The binder covers one face of a helix near the target's N-terminus, along with the strands and loops on either side. The target is UPF0102 protein SAMN02745178_01131, from Clostridia, and the binder is a 94-residue minibinder that presents a beta sheet to it. Every structure and every verdict on binding here comes from computation, with no experiment behind it.

Target sequence: MTDVGRTGEAVAAKYYQQRGWLLLNHNYRTRLGELDLILYKENTLVFAEVKTRTGAMLDRPAAAVDARKQNRLILAAQQYLQHSPYRDAAIRFDVVEVTPAARGWQVHCIPGAFEC

Starting binder: EEERITVTQKFTYEYGGEEVTLMVVEGDKTPDIFIFFDDSNKKLVRKIAKLLKKFGKYKVSYNDDNGGVLEITFKDKKDAERAVKAIKKFFKKQ

This is the structural model for those sequences.
């Protein structure tokens, strides 16, 4: 919900859009968890977790999504799939790191960062 | 691979008690306009889409259940710039 977080999500969405992905949902919230971006291309659904890193956090390697967070994302994805016309698609969870650059933002996508 | 993407314009408006954020985002290709809503607002989406018909080809992406994003992609940067002006004028009248 922060201004930096919304910027990071827009940047990540543009990254996928340039590669032909259709943005299906943004900030899909359930009682079980929240999905930042939901994208679709060629029978594949991607649930992308966007991590925007600035300042002192730039000194660190990308943090993995811990097991508790992975479980919440998986549960939220399952709820999304119950009502999705794309529920038969291949499923992938990505982590997308968004960091400042001299001009704009750098995007580093980790496709399939974790599995169910 | 790393990729550079720029937010070239960003504006925040209040519409019907809701915060609406407009961003112009550019990468390797033509610019996209993103409009973020805290909640689904089909009426606003339709008004913006109608407004944009005259600025060239665009693609609208929207969800209905929770949270909302309107993604508008233009072939031409000049059309995107004209569209941004029109959207800003629309929100200022509200």
């Amino acid at each position: 919900m922060t201004d930096v977080g919304r910027t990071g999500e827009a940047v990540a969405a543009k990254y996928y859009q340039q590669r032909g992905w259709l943005l299906l949902n943004h900030n899909y919230r359930t009682r079980l968890g929240e999905l930042d971006l939901i994208l679709y291309k060629e029978n594949t659904l991607v649930f992308a977790e966007v991590k925007t890193r600035t300042g002192a956090m730039l000194d660190r390697p990308a943090a993995a999504v811990d097991a508790r967070k992975q479980n919440r994302l998986i549960l939220a994805a399952q709820q999304y799939l119950q009502h999705s016309p794309y529920r038969d698609a291949a499923i992938r969870f990505d982590v997308v790191e968004v960091t400042p650059a001299a001009r704009g933002w750098q995007v580093h996508c980790i496709p399939g960062a974790f599995e169910c | 691979e790393e990729e550079r993407i720029t937010v070239t314009q960003k504006f925040t408006y209040e519409y019907g008690g809701e915060e609406v954020t407009l961003m112009v985002v550019e990468g390797d290709k033509t610019p996209d306009i993103f409009i973020f809503f805290d909640d689904s607002n089909k009426k606003l989406v339709r008004k913006i889409a109608k407004l944009l018909k005259k600025f060239g080809k665009y693609k609208v992406s929207y969800n209905d259940d929770n949270g909302g994003v309107l993604e508008i992609t233009f072939k031409d940067k000049k059309d995107a710039e004209r569209a941004v002006k029109a959207i800003k004028k629309f929100f200022k009248k509200q």

Each design is made from the incumbent, the best binder so far, and compared with it. Swaps carry forward only when their design becomes the incumbent.

M23F changes a methionine in the binder's second strand that lies against target Arg6 and Thr7. Predicted affinity falls. The phenylalanine keeps both contacts and reaches target Ala10, but binder Glu19, Thr21 and Asp38 all lose their polar links to Arg6. The rigid ring may push the arginine away from its partners.

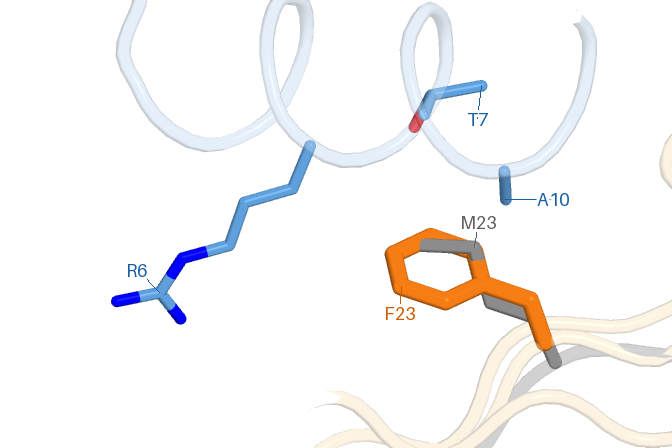
M23F beside target Arg6, Thr7 and Ala10, with the old side chain gray, the new one orange and the target's residues blue. Each close-up shows one of several predicted models, with close polar atoms joined by dashes; the text goes by what most predictions agree on, which may be fewer bonds.

G68A adds a methyl group in the binder's fifth strand, where glycine only grazes target His26. The design ranks about the same, and the incumbent stays. Alanine makes no closer contact. Binder Asp65 gains a salt bridge to target Arg29 while binder Ser61 and Asn66 lose hydrogen bonds to the target backbone, changes that may cancel.

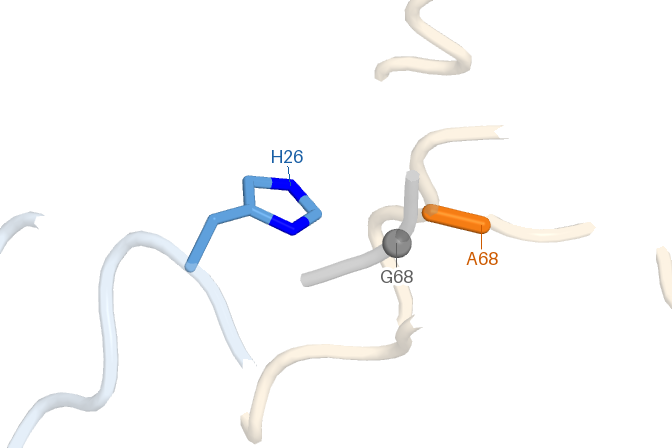
G68A next to target His26.

E3S shortens a binder loop glutamate that rests on target Tyr15, hydrogen-bonds to Gln18, forms a salt bridge with Arg19 and pairs with the backbone of Val107. Predicted binding is essentially unchanged, so the swap is not kept. Serine retains the Tyr15 contact and the backbone pairing, which suggests that the glutamate's polar links add little.

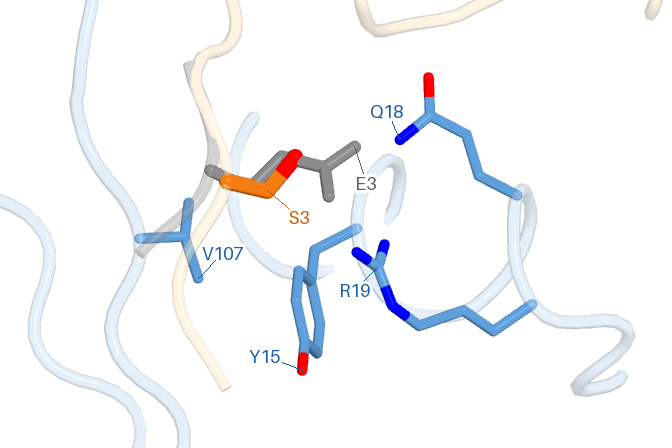
E3S with target Tyr15, Gln18, Arg19 and Val107.

E19Q+V25Q+F36E alters three sheet positions. Binder Glu19 forms a salt bridge with target Arg6, Val25 leans on target Lys14, and Phe36 covers target Arg6, Ala10 and His26. The design ranks far worse, and the prediction cannot place it reliably on the target. Putting polar groups at two hydrophobic contacts is a plausible cause, though no swap can be blamed alone.

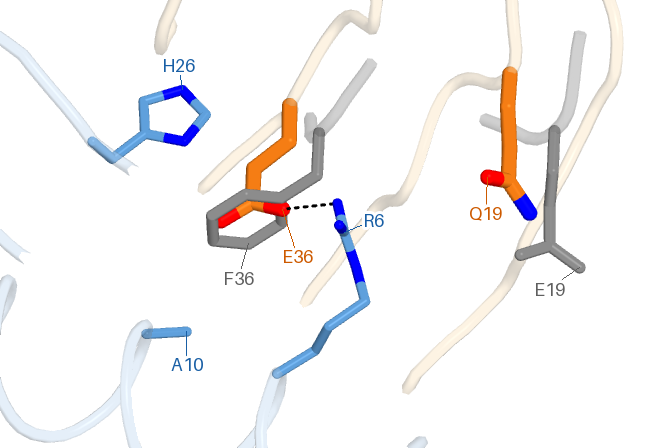
F36E and E19Q near target Arg6, Ala10 and His26.

E3L+E26D+K29R replaces binder Glu3, with its links to target Tyr15, Gln18, Arg19 and Val107, and two residues that merely brush target Lys14 and Gln18, respectively. It comes out behind in the prediction. Binder Leu3 and Arg29 hold no lasting contact, Asp26 stays marginal, and the polar links to target Arg6 disappear. Since serine is tolerated at position 3, losing the packing and backbone pairing there may matter more than losing the charge.

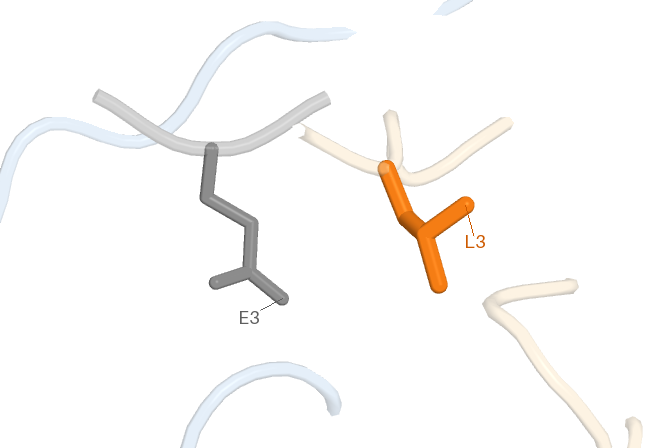
E3L, with the old binder laid onto the new pose.

V7Q replaces a valine in the binder's first strand that lightly touches target Thr7, Val11 and Trp105. Predicted binding is far weaker, and no dependable arrangement of the complex emerges. A longer, polar side chain probably fits poorly in this largely nonpolar space, however little contact the valine makes.

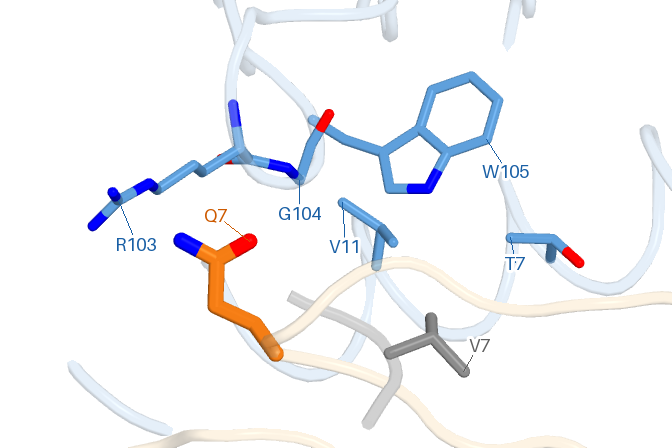
V7Q laid onto the earlier design's pose, among target Thr7, Val11, Arg103, Gly104 and Trp105.

D32Y removes an aspartate in the binder's third strand that lies against target Lys14 and forms a salt bridge with it. This design ranks worse. Its placement is too uncertain to yield contacts, but the bulky ring may be hard to accommodate beside the lysine.

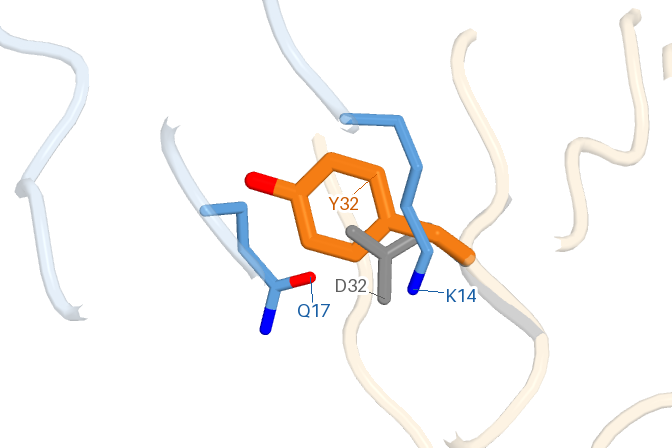
D32Y near target Lys14 and Gln17.

N66A trims a binder asparagine in the fifth strand that hydrogen-bonds to the backbone of target Arg29. Predicted affinity rises, and this design becomes the incumbent. The alanine only skims target Asn27, so the hydrogen bond appears dispensable, but the contacts do not explain the gain.

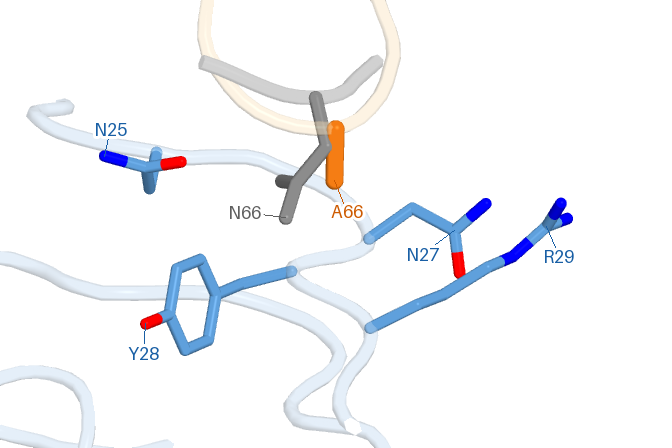
N66A alongside target Asn25, Asn27, Tyr28 and Arg29.

D28P changes a binder loop residue whose backbone hydrogen-bonds to target Gln18. The modelled interface deteriorates. The bond is gone and proline hardly reaches Gln18, although binder Glu3 regains contact with target Tyr15. Proline lacks an amide hydrogen and restricts backbone shape, either of which could break the bond.

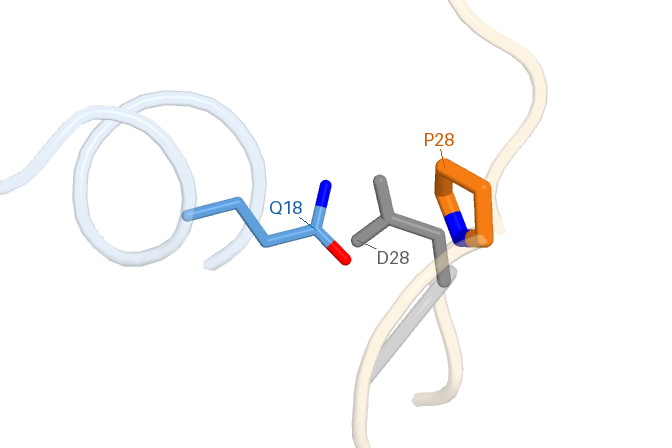
D28P beside target Gln18.

E1D+R4L+D65G changes three binder loop residues: Glu1 has no stable contact, Arg4 rests on target Ala101, and Asp65 grazes target Asn25 and Tyr28. Predicted binding is weaker. The leucine lies against target Gln106 instead, and the other two new residues make no lasting contact. Binder Ser61 and Tyr62 gain hydrogen bonds to target Leu24 and Asn25, so the contacts give no clear reason for the decline.

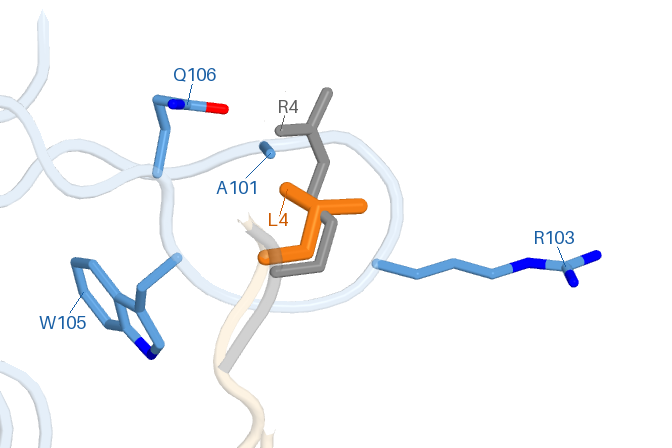
R4L with target Ala101, Arg103, Trp105 and Gln106.

In T21Y+D32T+K88Q, the outgoing binder residues are Thr21, hydrogen-bonded to target Arg6; Asp32, salt-bridged to target Lys14; and Lys88, on a helix with no regular target contact. The design comes out ahead in the prediction, and all three swaps enter the incumbent. Tyr21 both hydrogen-bonds to Arg6 and lies against it, Thr32 does the same with Lys14, and Gln88 remains out of contact. An aromatic face suits arginine, and compact threonine may fit at position 32 where tyrosine does not, but the swaps' contributions cannot be separated.

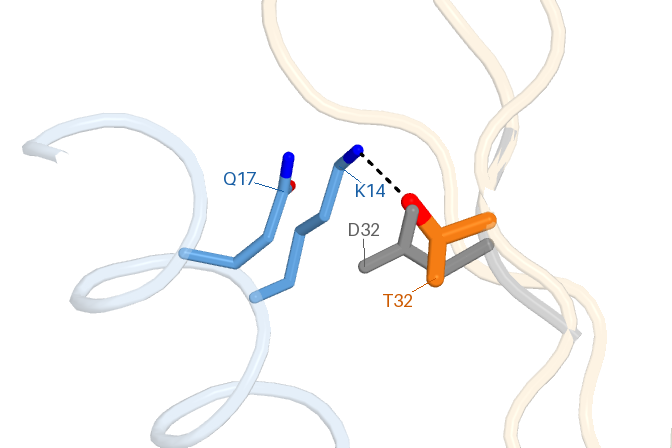
D32T near target Lys14 and Gln17.

N63R lengthens a residue in the binder's fourth strand that now sits against target Tyr28. The modelled interface improves, and the swap is kept. The arginine itself has no persistent partner, but binder Val7, Phe34 and Phe36 gain contact with target Thr7, Leu23 and Glu9, respectively, while binder Met23 leaves Thr7. The benefit may come indirectly, from the sheet settling differently.

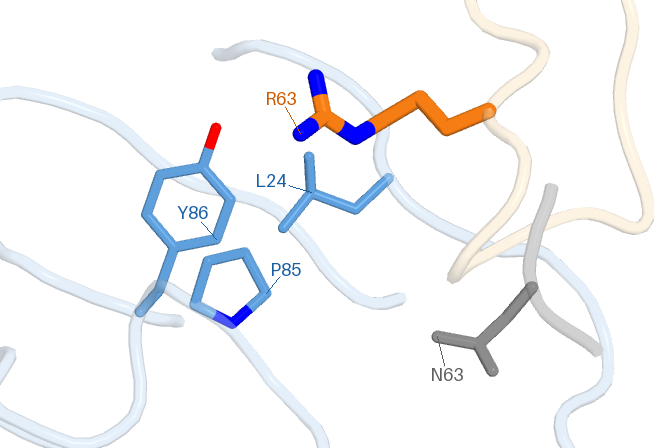
N63R, with the old binder laid onto the new pose, near target Leu24, Pro85 and Tyr86.

F36I takes away a ring in the binder's third strand that now contacts target Glu9, Ala10 and His26. Predicted affinity falls sharply. Isoleucine touches target Arg6 and His26 but misses Glu9 and Ala10, and binder Phe34 comes off target Leu23. A smaller, branched side chain probably cannot span this patch between helix and strand as the flat ring does.

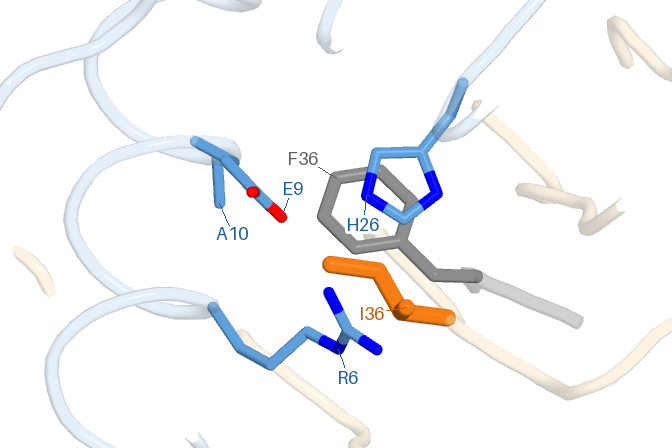
F36I among target Arg6, Glu9, Ala10 and His26.

I5V+E18M+D28P shortens binder Ile5, which nestles against target Val11, Lys14 and Tyr15 and pairs with the backbone of Trp105. It also replaces binder Glu18, which has no steady partner, and Asp28, whose backbone bonds to target Gln18. The design lands far behind in the prediction. Valine keeps the backbone pairing but trades Tyr15 for target Val107, methionine makes no stable contact, and proline again loses the Gln18 bond. New links from binder Glu1 to target Tyr15, Arg19 and Cys109 do not compensate. Proline likely explains part of the drop, and the smaller valine may add to it.

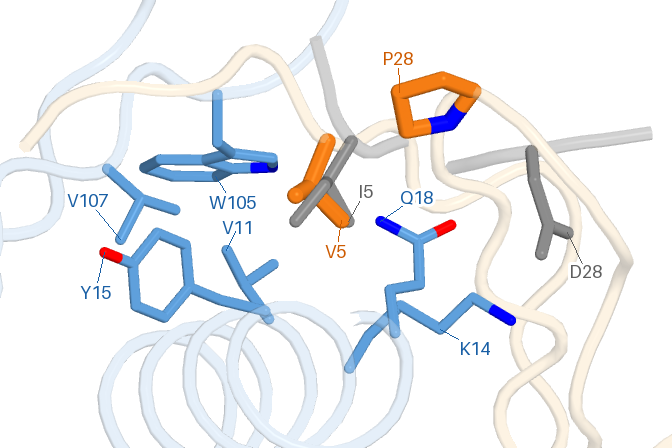
I5V and D28P with target Val11, Lys14, Tyr15, Gln18, Trp105 and Val107.

E26R reverses the charge of a residue in the binder's second strand that scarcely meets target Lys14. The modelled interface deteriorates greatly. Arginine is equally peripheral, while binder Phe36 loses target Glu9 and binder Asp38 loses a salt bridge to target Arg29. Repulsion near Lys14 is possible, but the contacts do not account for so large a change.

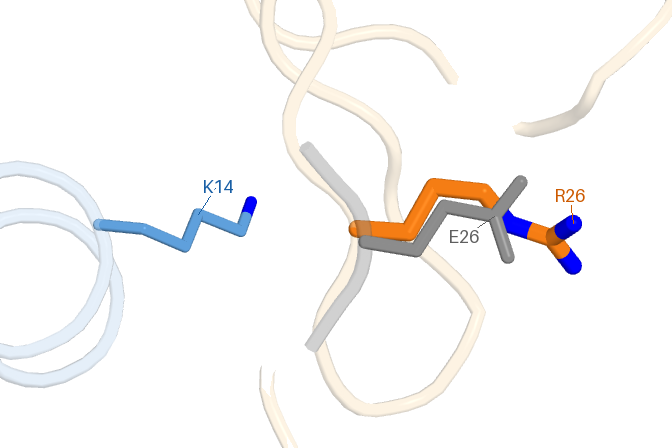
E26R beside target Lys14.

P31N replaces a proline at the start of the binder's third strand, in faint contact with target Lys14. The design ranks better and becomes the incumbent. Asparagine is just as marginal, but binder Thr30 now bonds to Lys14 through its side chain instead of its backbone, and binder Glu19 regains its salt bridge with target Arg6. A freer backbone may permit these adjustments. The Phe36 and Asp38 contacts lost with E26R vanish here too, so they seem inessential.

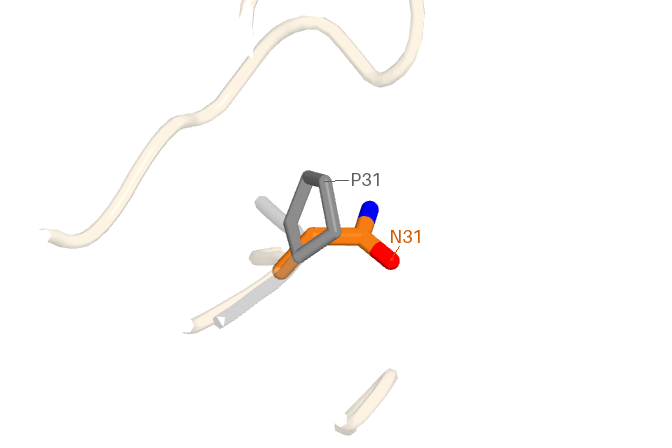
Close-up of P31N in the binder.

The best design overall carries T21Y+P31N+D32T+N63R+N66A+K88Q. It ranks far better than the start, and its interface is predicted with confidence. In this model, binder Arg63 reaches target Tyr80 and His83, and binder Ala66 settles against target Asn25 and Tyr28.

Final binder: EEERITVTQKFTYEYGGEEVYLMVVEGDKTNTIFIFFDDSNKKLVRKIAKLLKKFGKYKVSYRDDAGGVLEITFKDKKDAERAVKAIQKFFKKQ

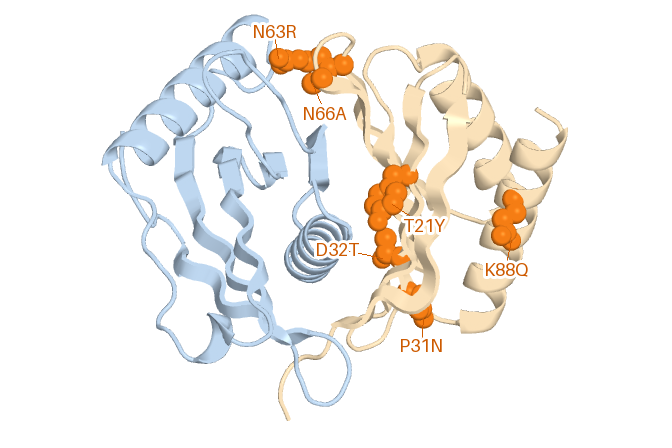
The whole final complex, with the target pale blue, the binder pale orange and the side chains that differ from the start as orange spheres.

Against this target, the predictions favor a sheet that lays hydrophobic side chains along the helix and its neighboring strands. Binder Ile5 covers target Val11, Lys14 and Tyr15, and Val7 meets target Thr7. Binder Met23, Val25 and Phe34 together cover target Ala10, Ala13, Lys14 and Leu23, while an aromatic ring at binder position 36 lies on target His26.

Around that center, they favor polar partners for the target's basic residues: binder Glu19 and Tyr21 at Arg6, and small hydrogen-bonding side chains at binder positions 30 and 32 for Lys14. They also favor keeping the backbone bonds from binder position 5 to target Trp105 and from position 28 to target Gln18. At the binder's rim, Asn31, Arg63 and Ala66 are each preferred to the starting residue, for less certain reasons.

The swaps to avoid, as modelled, are glutamine at binder position 7, bulky rings at 23 or 32, arginine at 26, proline at 28, and removal of the ring at 36.